# Editing an antibody Fv against a Streptomyces IPT/TIG domain-containing protein

Target, an IPT/TIG domain-containing protein from Streptomyces: MMTMSLQIDSIDPAQGKQGDQVTLTGTLLRAQALRWGEEEWEEGQWEGGGSKPGEAEIYFTVPEGEGTIQVVAVNGDEQSNAVEFTYV

Starting Fv, with heavy (HC) and light (LC) chains each numbered sequentially: VH: QVQLVQSGAEVKKPGASVKVSCKGSGYTFTDYDIHWVRQAPGQRLEWIGEIFPLISYAKYNQKFKGRVTLTVDISASTAYMELSSLRSEDTAVYYCARTGYYDDGIALDIWGQGTLVTVSS VL: DVVMTQSPLSLPVTPGEPASISCRSSQSRLPNILARYLNWYLQKPGQSPQLLIYGASNRASGVPDRFSGSGSGTDFTLKISRVEAEDVGVYYCMQMLQKPATFGQGTKVEIK

Here is the predicted structure of the unmutated complex.
């Protein structure tokens, strides 16, 4: 079985403000959407790329907001672990 | 030695299909994406799409919507590009290329020798 | 689609003199990231493209040190410090961050 569960291994930076660029790294090649708090983001609000053999990255720009946000990668009913981003 | 070896030149009539093969050797085939790129005579390089062999995940240039299919045969370490409903403007050299991953960059580091596909009426 | 614009499109050079090729992206939604996916290729007459520069500024294996890349944001440059006869061909920049991946028009370098 070669299917890998979606997983976010890191978020960098884990805190910042609107306009900052964030990178998620992990088992993310199969991600089809990104969930930012209660919002689910379509293509165009994030970009997927690779960084190493077998590893993928997701890039996005931090939207307006406040507090601590849960970030999850999604493929249909499958979801990754959550990681947090904190507005400062 | 890492290399990609492509199938030979093809001559096709409009409306036909062509399937080009790209055999990888010297590396772990399932660890890298394979991209397909073409070049019509005197024109710039044009990206067709990419496939990640392990999960057969492919992404396509929308320009080729519905006409291109990328597949792999992992046991043969071979990628395939099939282009259907051929037109004269599809006459080009078709390349496969492998993604190289570096700490500070990502690029197509190994290219096949190219396959000339000629579509003549 | 992201348009990559190269300048000049034709570059006749005298052997031993420098050459400079610019490449500009039409979009910079992720300006801190694009350089990582910005590459330069040389296509010598009758050959497949070969990688020269990856990540905007890193020479690929076996590429002579007379080739250098620079740039950030949306503007990138390839320089050849002293052009040799073997450097003739068409140079392409490529971005592979935003899909579809796209190439510049090409810059034909030739000896005059």
């Amino acid at each position: 079985m070669m299917t890998m569960s979606l997983q976010i291994d890191s978020i960098d930076p884990a805190q910042g403000k609107q306009g900052d660029q964030v990178t998620l790294t992990g088992t993310l090649l199969r991600a089809q959407a990104l969930r930012w708090g209660e919002e689910e983001w379509e293509e165009g609000q994030w970009e997927g790329g690779g960084s190493k053999p077998g590893e993928a990255e997701i890039y996005f720009t931090v939207p307006e907001g406040e507090g601590t946000i849960q970030v999850v990668a999604v493929n249909g009913d499958e979801q990754s672990n959550a990681v947090e981003f904190t507005y400062v | 030695q890492v290399q990609l070896v492509q199938s030979g030149a093809e001559v096709k009539k409009p409306g036909a299909s062509v399937k080009v093969s790209c055999k990888g050797s010297g590396y772990t085939f399932t660890d890298y994406d394979i991209h397909w790129v073409r070049q019509a005579p005197g024109q710039r390089l044009e990206w067709i799409g990419e496939i990640f062999p392990l999960i057969s995940y492919a992404k396509y240039n929308q320009k080729f919507k519905g006409r291109v299919t990328l597949t792999v045969d992992i046991s043969a370490s071979t990628a395939y590009m099939e282009l259907s409903s051929l037109r004269s403007e599809d006459t080009a050299v078709y390349y496969c290329a492998r993604t190289g991953y570096y700490d500070d960059g990502i690029a197509l580091d190994i290219w096949g020798q190219g396959t000339l596909v000629t579509v003549s009426s | 689609d992201v348009v990559m614009t190269q300048s000049p499109l034709s570059l006749p050079v005298t052997p031993g003199e420098p050459a400079s090729i610019s490449c500009r992206s039409s979009q910079s939604r992720l300006p801190n990231i694009l350089a990582r996916y910005l590459n330069w290729y040389l296509q010598k007459p009758g050959q497949s493209p070969q990688l020269l520069i990856y990540g905007a500024s890193n020479r690929a294996s076996g590429v002579p040190d007379r080739f250098s890349g620079s740039g950030s944001g949306t503007d990138f440059t390839l320089k050849i410090s002293r052009v040799e006869a073997e450097d003739v061909g068409v140079y392409y920049c490529m971005q592979m961050l935003q899909k579809p991946a796209t190439f510049g028009q090409g810059t034909k370098v030739e000896i005059k």

All structures and binding effects described here are computed predictions, not bench measurements.

## LC Y37F and LC Q98H

With LC Y37F and LC Q98H, computed binding goes up, and this mutant becomes the working design. LC F37 stays against target Y59 but gives up tyrosine's hydrogen bonds to it and to the target G50 backbone. LC H98 rests against and hydrogen-bonds to target E47, which glutamine only grazes. That gain may outweigh the lost bonds, though neither edit is tested alone.

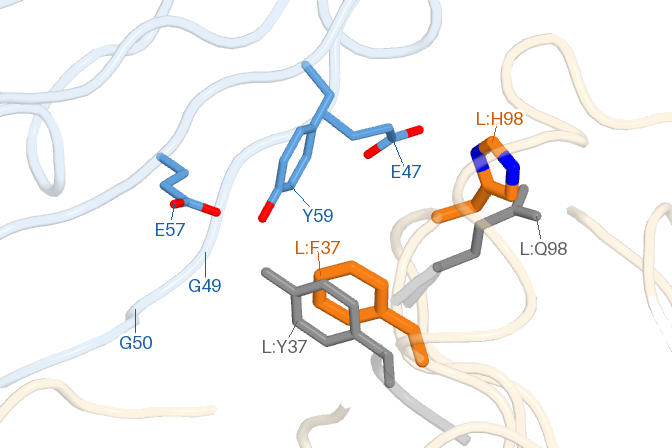
LC Y37F and LC Q98H, old side chains gray and new ones orange, with target E47, G50 and Y59 in blue. Dashes in these pictures mark polar contacts in a single prediction; the text counts only contacts that most of the models share.

## HC I106P

HC I106P leaves computed binding about level and is not kept. Isoleucine only brushes target G50 and proline makes no lasting contact, so there seems little to lose.

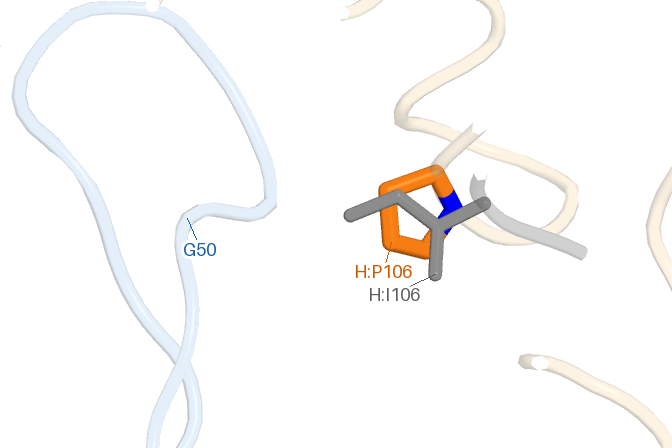
HC I106P beside target G50.

## HC I55D and LC L30H

Computed binding goes down with HC I55D and LC L30H, and both are dropped. HC D55 keeps target R30 but loses M4 and L29, nonpolar neighbours that probably suit a carboxylate poorly. LC H30 gains a hydrogen bond to target Q21 while leaving E47 and Y59. Either loss of packing could be responsible.

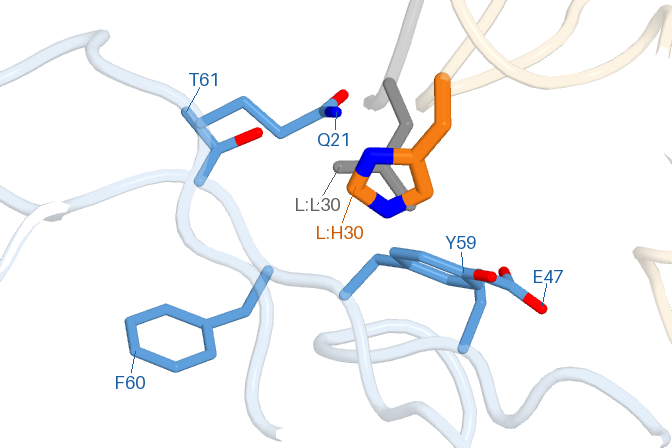
LC L30H with target Q21, E47, Y59 and F60.

## LC P31A

LC P31A sends computed binding up and joins the working design. Proline's faint touch on target Q21 disappears, LC L30 and LC N32 also leave Q21, and LC R29 loses a backbone hydrogen bond to target T61. These losses do not explain the gain; perhaps alanine lets the loop relax.

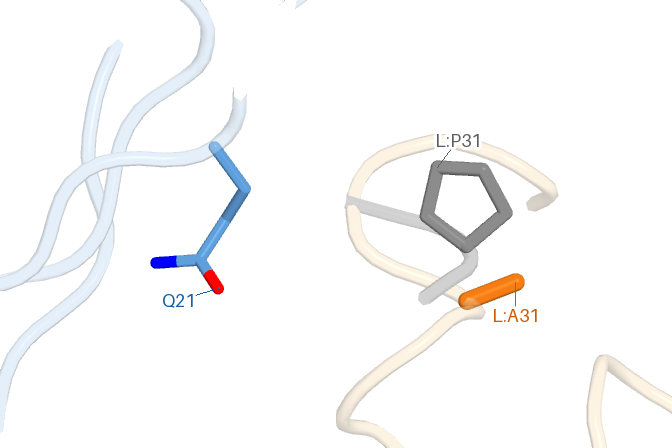
LC P31A near target Q21.

## LC K99R

After LC K99R, computed binding holds steady, so lysine stays. Lysine skims target E47 and G48, whereas arginine makes a backbone hydrogen bond to E47, which apparently adds little.

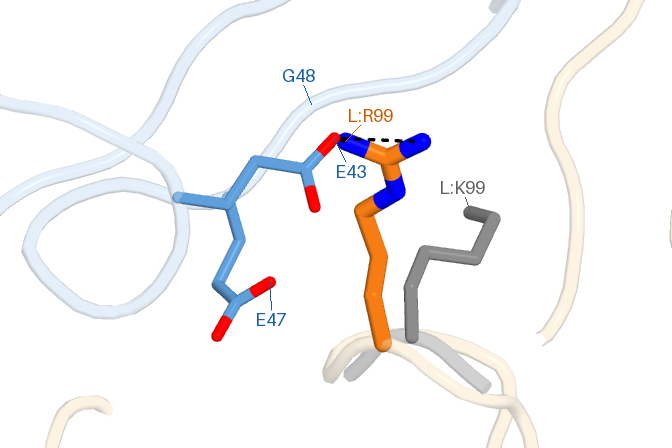
LC K99R with target E43, E47 and G48.

## LC R29K

LC R29K makes no clear difference to computed binding and is set aside. Arginine forms a salt bridge with target E47 and a hydrogen bond to the G44 backbone; lysine merely grazes target G44 and T61. Those bonds seem dispensable, at least while the positive charge remains.

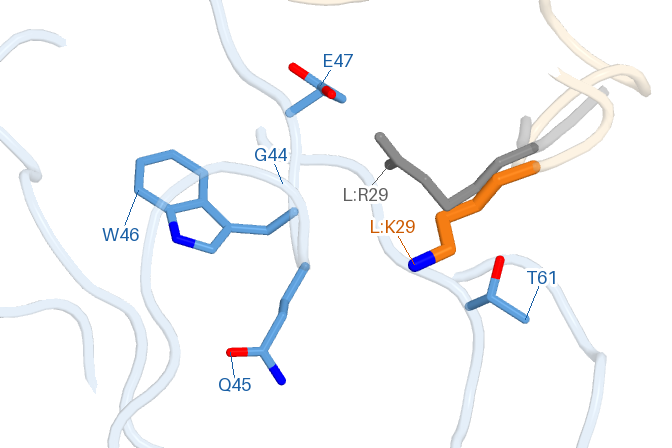
LC R29K with target G44, E47 and T61.

## LC F37L and LC H98N

Together, LC F37L and LC H98N take computed binding sharply down, and neither is retained. LC L37 still meets target Y59, but without an aromatic face, and LC N98 touches target E47 without histidine's hydrogen bond. Farther away, HC I55 and HC Y57 lose target R30, and HC Y57 loses its bond to target Q32. The cost may be spread across both chains.

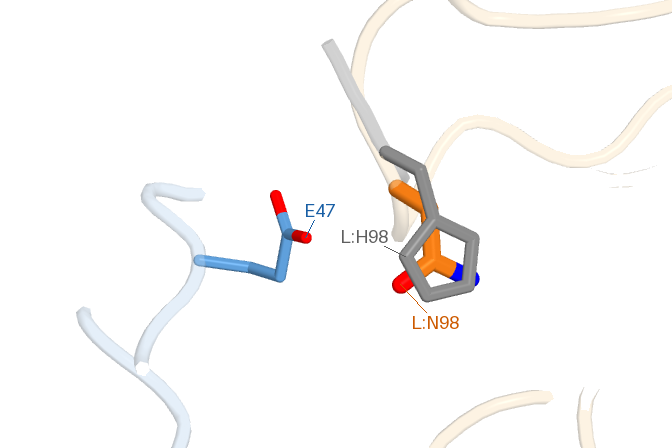
LC H98N beside target E47.

## HC D31L

Computed binding is essentially unchanged by HC D31L, so aspartate remains. Both side chains lie against target P53, suggesting that this contact needs no charge. LC N32 also picks up target Q21, without evident benefit.

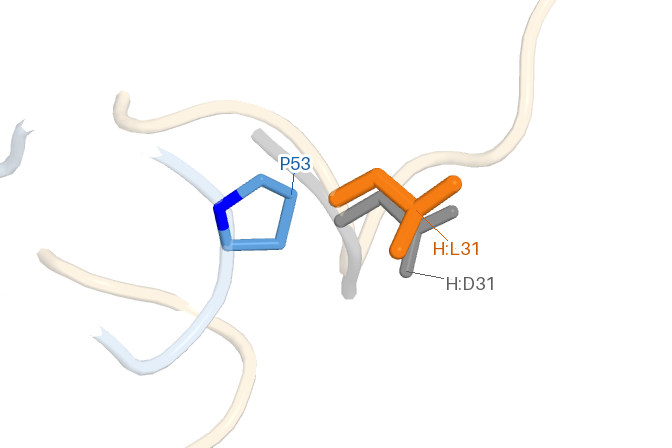
HC D31L beside target P53.

## HC Y32H and LC H98R

In the mutant carrying HC Y32H and LC H98R, computed binding goes far down, and the working design stands. Neither residue at HC 32 holds a target contact. LC R98 replaces histidine's hydrogen bond to target E47 with a salt bridge, which looks favorable, so the contacts leave the drop unexplained. Arginine may fit poorly, or HC Y32 may support its own loop.

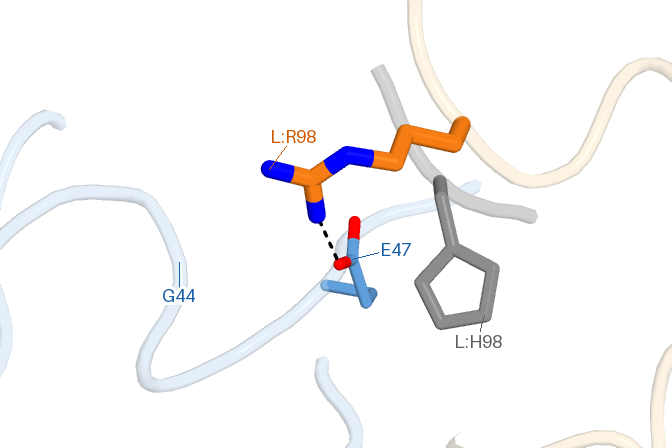
LC H98R with target G44 and E47.

## HC Y101S and LC R36W

HC Y101S with LC R36W drives computed binding steeply down and is discarded. The HC Y101 ring lies along target G50, S51 and K52, while serine offers just a hydrogen bond to the S51 backbone. LC W36 forfeits arginine's salt bridge with target E57 and finds no replacement. Both losses plausibly matter.

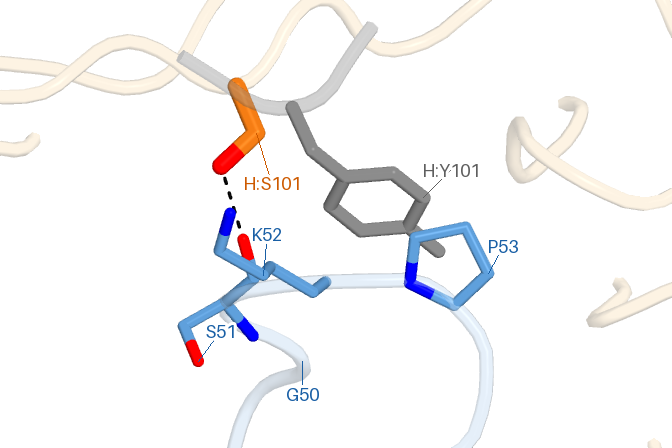
HC Y101S with target G50, S51, K52 and P53.

## LC R29S and LC L30W

Computed binding goes down heavily with LC R29S and LC L30W, which are not carried forward. Serine loses arginine's bonds to target G44 and E47. Tryptophan keeps target Y59 and F60 but trades E47 for Q21, and LC L97 also leaves E47. This broad retreat from the glutamate may explain the result.

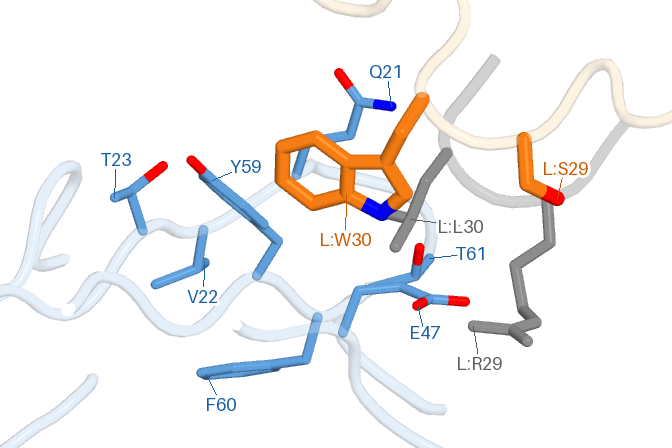
LC R29S and LC L30W with target Q21, E47, Y59 and F60.

## HC Y57D and LC R29T

Pairing HC Y57D with LC R29T brings computed binding far down, so both are rejected. HC Y57 covers target L29 and R30 and hydrogen-bonds to Q32, whereas the short aspartate scarcely reaches L29 and Q32. LC T29 loses the bonds to target G44 and E47, and the Fv shifts position. The tyrosine may be an anchor, although its effect is not isolated.

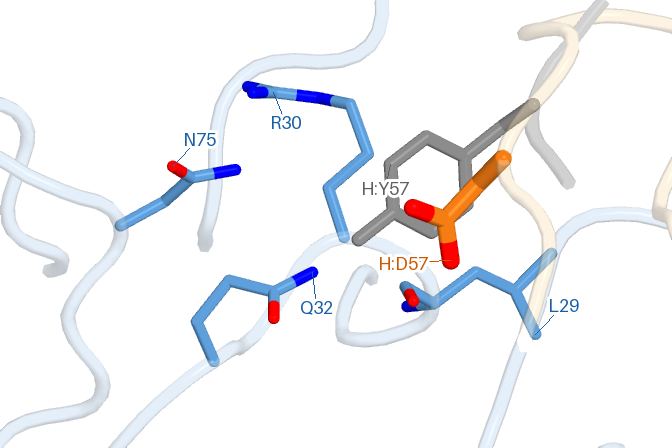
HC Y57D with target L29, R30, Q32 and N75.

## LC R29L and LC L30P

LC R29L and LC L30P push computed binding a long way down and are left behind. Neither new residue engages the target steadily. Arginine's bonds vanish, as does LC L30's packing against target E47, Y59 and F60, and LC L97 loses E47 too. Proline may also distort the loop.

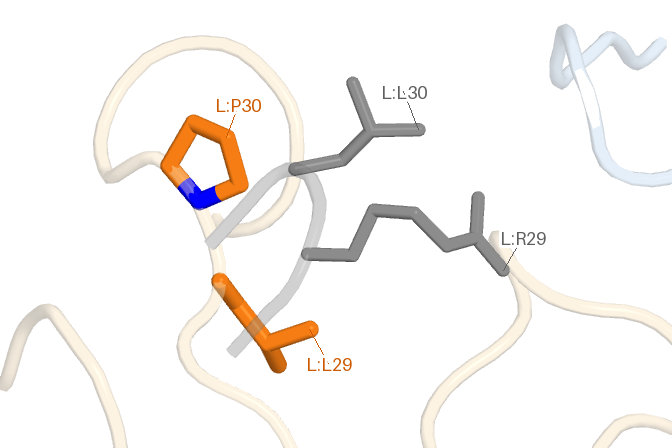
LC R29L and LC L30P, with the old binder overlaid on the new pose and no target residue near enough to draw.

## HC I55L and HC Y57H

With HC I55L and HC Y57H, computed binding goes down, and the working design is unchanged. Leucine retains target L29 but loses M4 and R30. Histidine hydrogen-bonds to the target L29 backbone in place of tyrosine's packing and its bond to Q32. Thinner coverage of this patch is a likely cause.

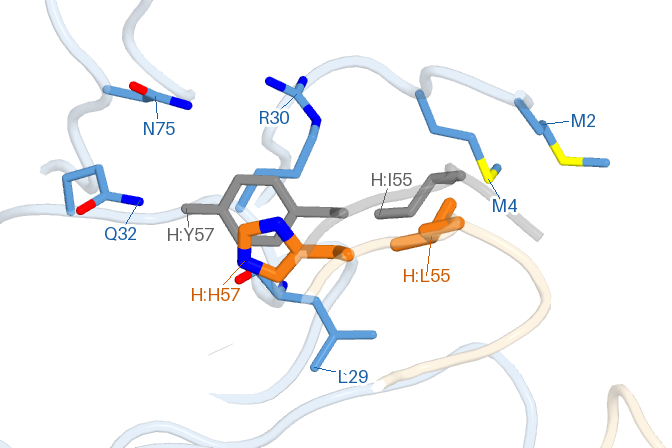
HC I55L and HC Y57H with target M4, L29, R30 and Q32.

## HC D31V and LC L97H

For HC D31V plus LC L97H, computed binding goes down severely, and neither is adopted. The mutant cannot be placed reliably on the target, so its contacts are unknown. Since HC 31 tolerates leucine beside target P53, suspicion falls more on replacing LC L97, which nestles against target E47 and Y59, with a polar ring.

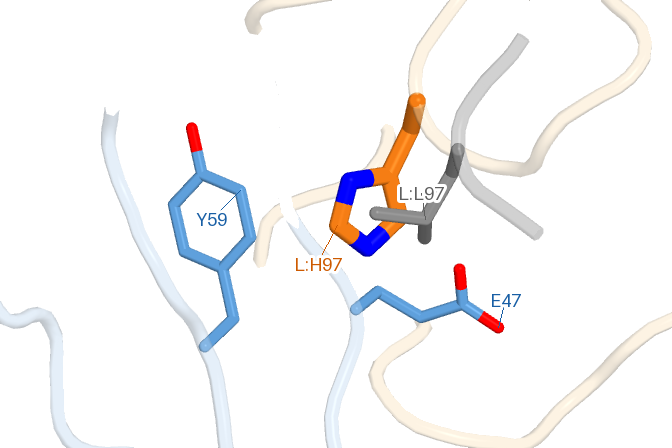
LC L97H with target E47 and Y59.

## LC L30F and LC I33K

LC L30F and LC I33K move computed binding down and are not kept. Phenylalanine preserves leucine's contacts and adds target Q21, while lysine keeps target Y59 but loses Q21. HC contacts with target L29, Q32 and P53 are also lost, suggesting that the added bulk or charge unsettles the wider fit.

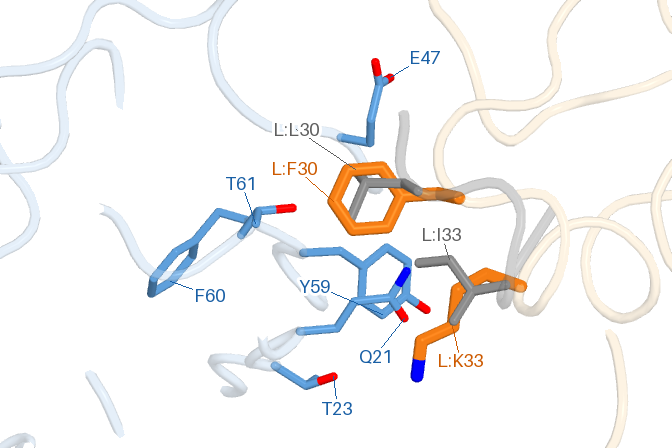
LC L30F and LC I33K with target Q21, E47, Y59 and F60.

## HC I55V and LC M96I

Computed binding goes up with HC I55V and LC M96I, and both enter the working design. Valine, beta-branched like isoleucine, keeps target M4, L29 and R30, and neighbouring HC L54 now reaches M4. LC 96 has no lasting target contact before or after. A closer HC fit or an indirect effect of LC I96 could account for the gain.

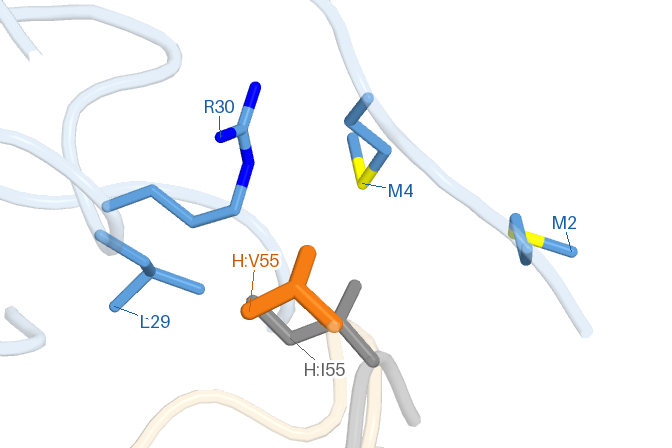
HC I55V with target M2, M4, L29 and R30.

## The resulting design

The best design carries HC I55V and LC P31A, Y37F, M96I and Q98H, and its computed binding is far above that of the start.

Final sequence: VH: QVQLVQSGAEVKKPGASVKVSCKGSGYTFTDYDIHWVRQAPGQRLEWIGEIFPLVSYAKYNQKFKGRVTLTVDISASTAYMELSSLRSEDTAVYYCARTGYYDDGIALDIWGQGTLVTVSS VL: DVVMTQSPLSLPVTPGEPASISCRSSQSRLANILARFLNWYLQKPGQSPQLLIYGASNRASGVPDRFSGSGSGTDFTLKISRVEAEDVGVYYCMQILHKPATFGQGTKVEIK

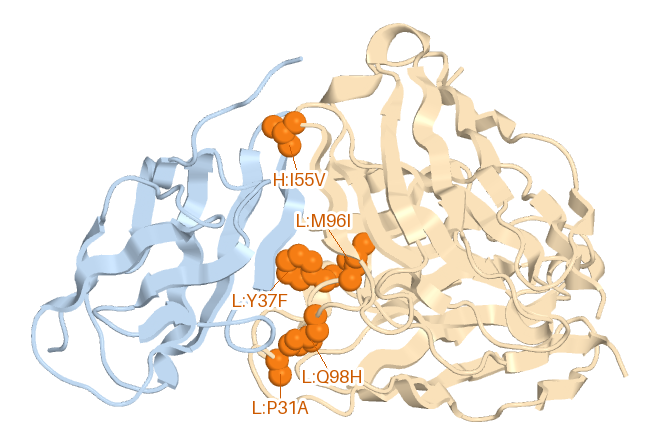
The whole final complex, target pale blue and binder pale orange, with side chains changed from the start as orange spheres.

## What this target wants

The predictions favor nonpolar packing around target Y59, supplied by LC L30, I33, F37 and L97. Beside it, they favor polar partners for the target's glutamates: LC H98 and LC R29 for E47, and LC R36 for E57. Lysine is tolerated at LC 29, and alanine is preferred to proline at LC 31.

On the HC side, they favor a compact, beta-branched hydrophobe at HC 55 against target M4, L29 and R30. Tyrosines complete the interface, HC Y57 at target R30 and Q32, and HC Y101 along target G50 to P53.

The predictions argue against shrinking those tyrosines, putting charged or polar residues at the hydrophobic positions, removing the positive charge at LC 29 or LC 36, and replacing LC L30, F37 or H98. These cautions come from paired edits, so each position's share remains uncertain.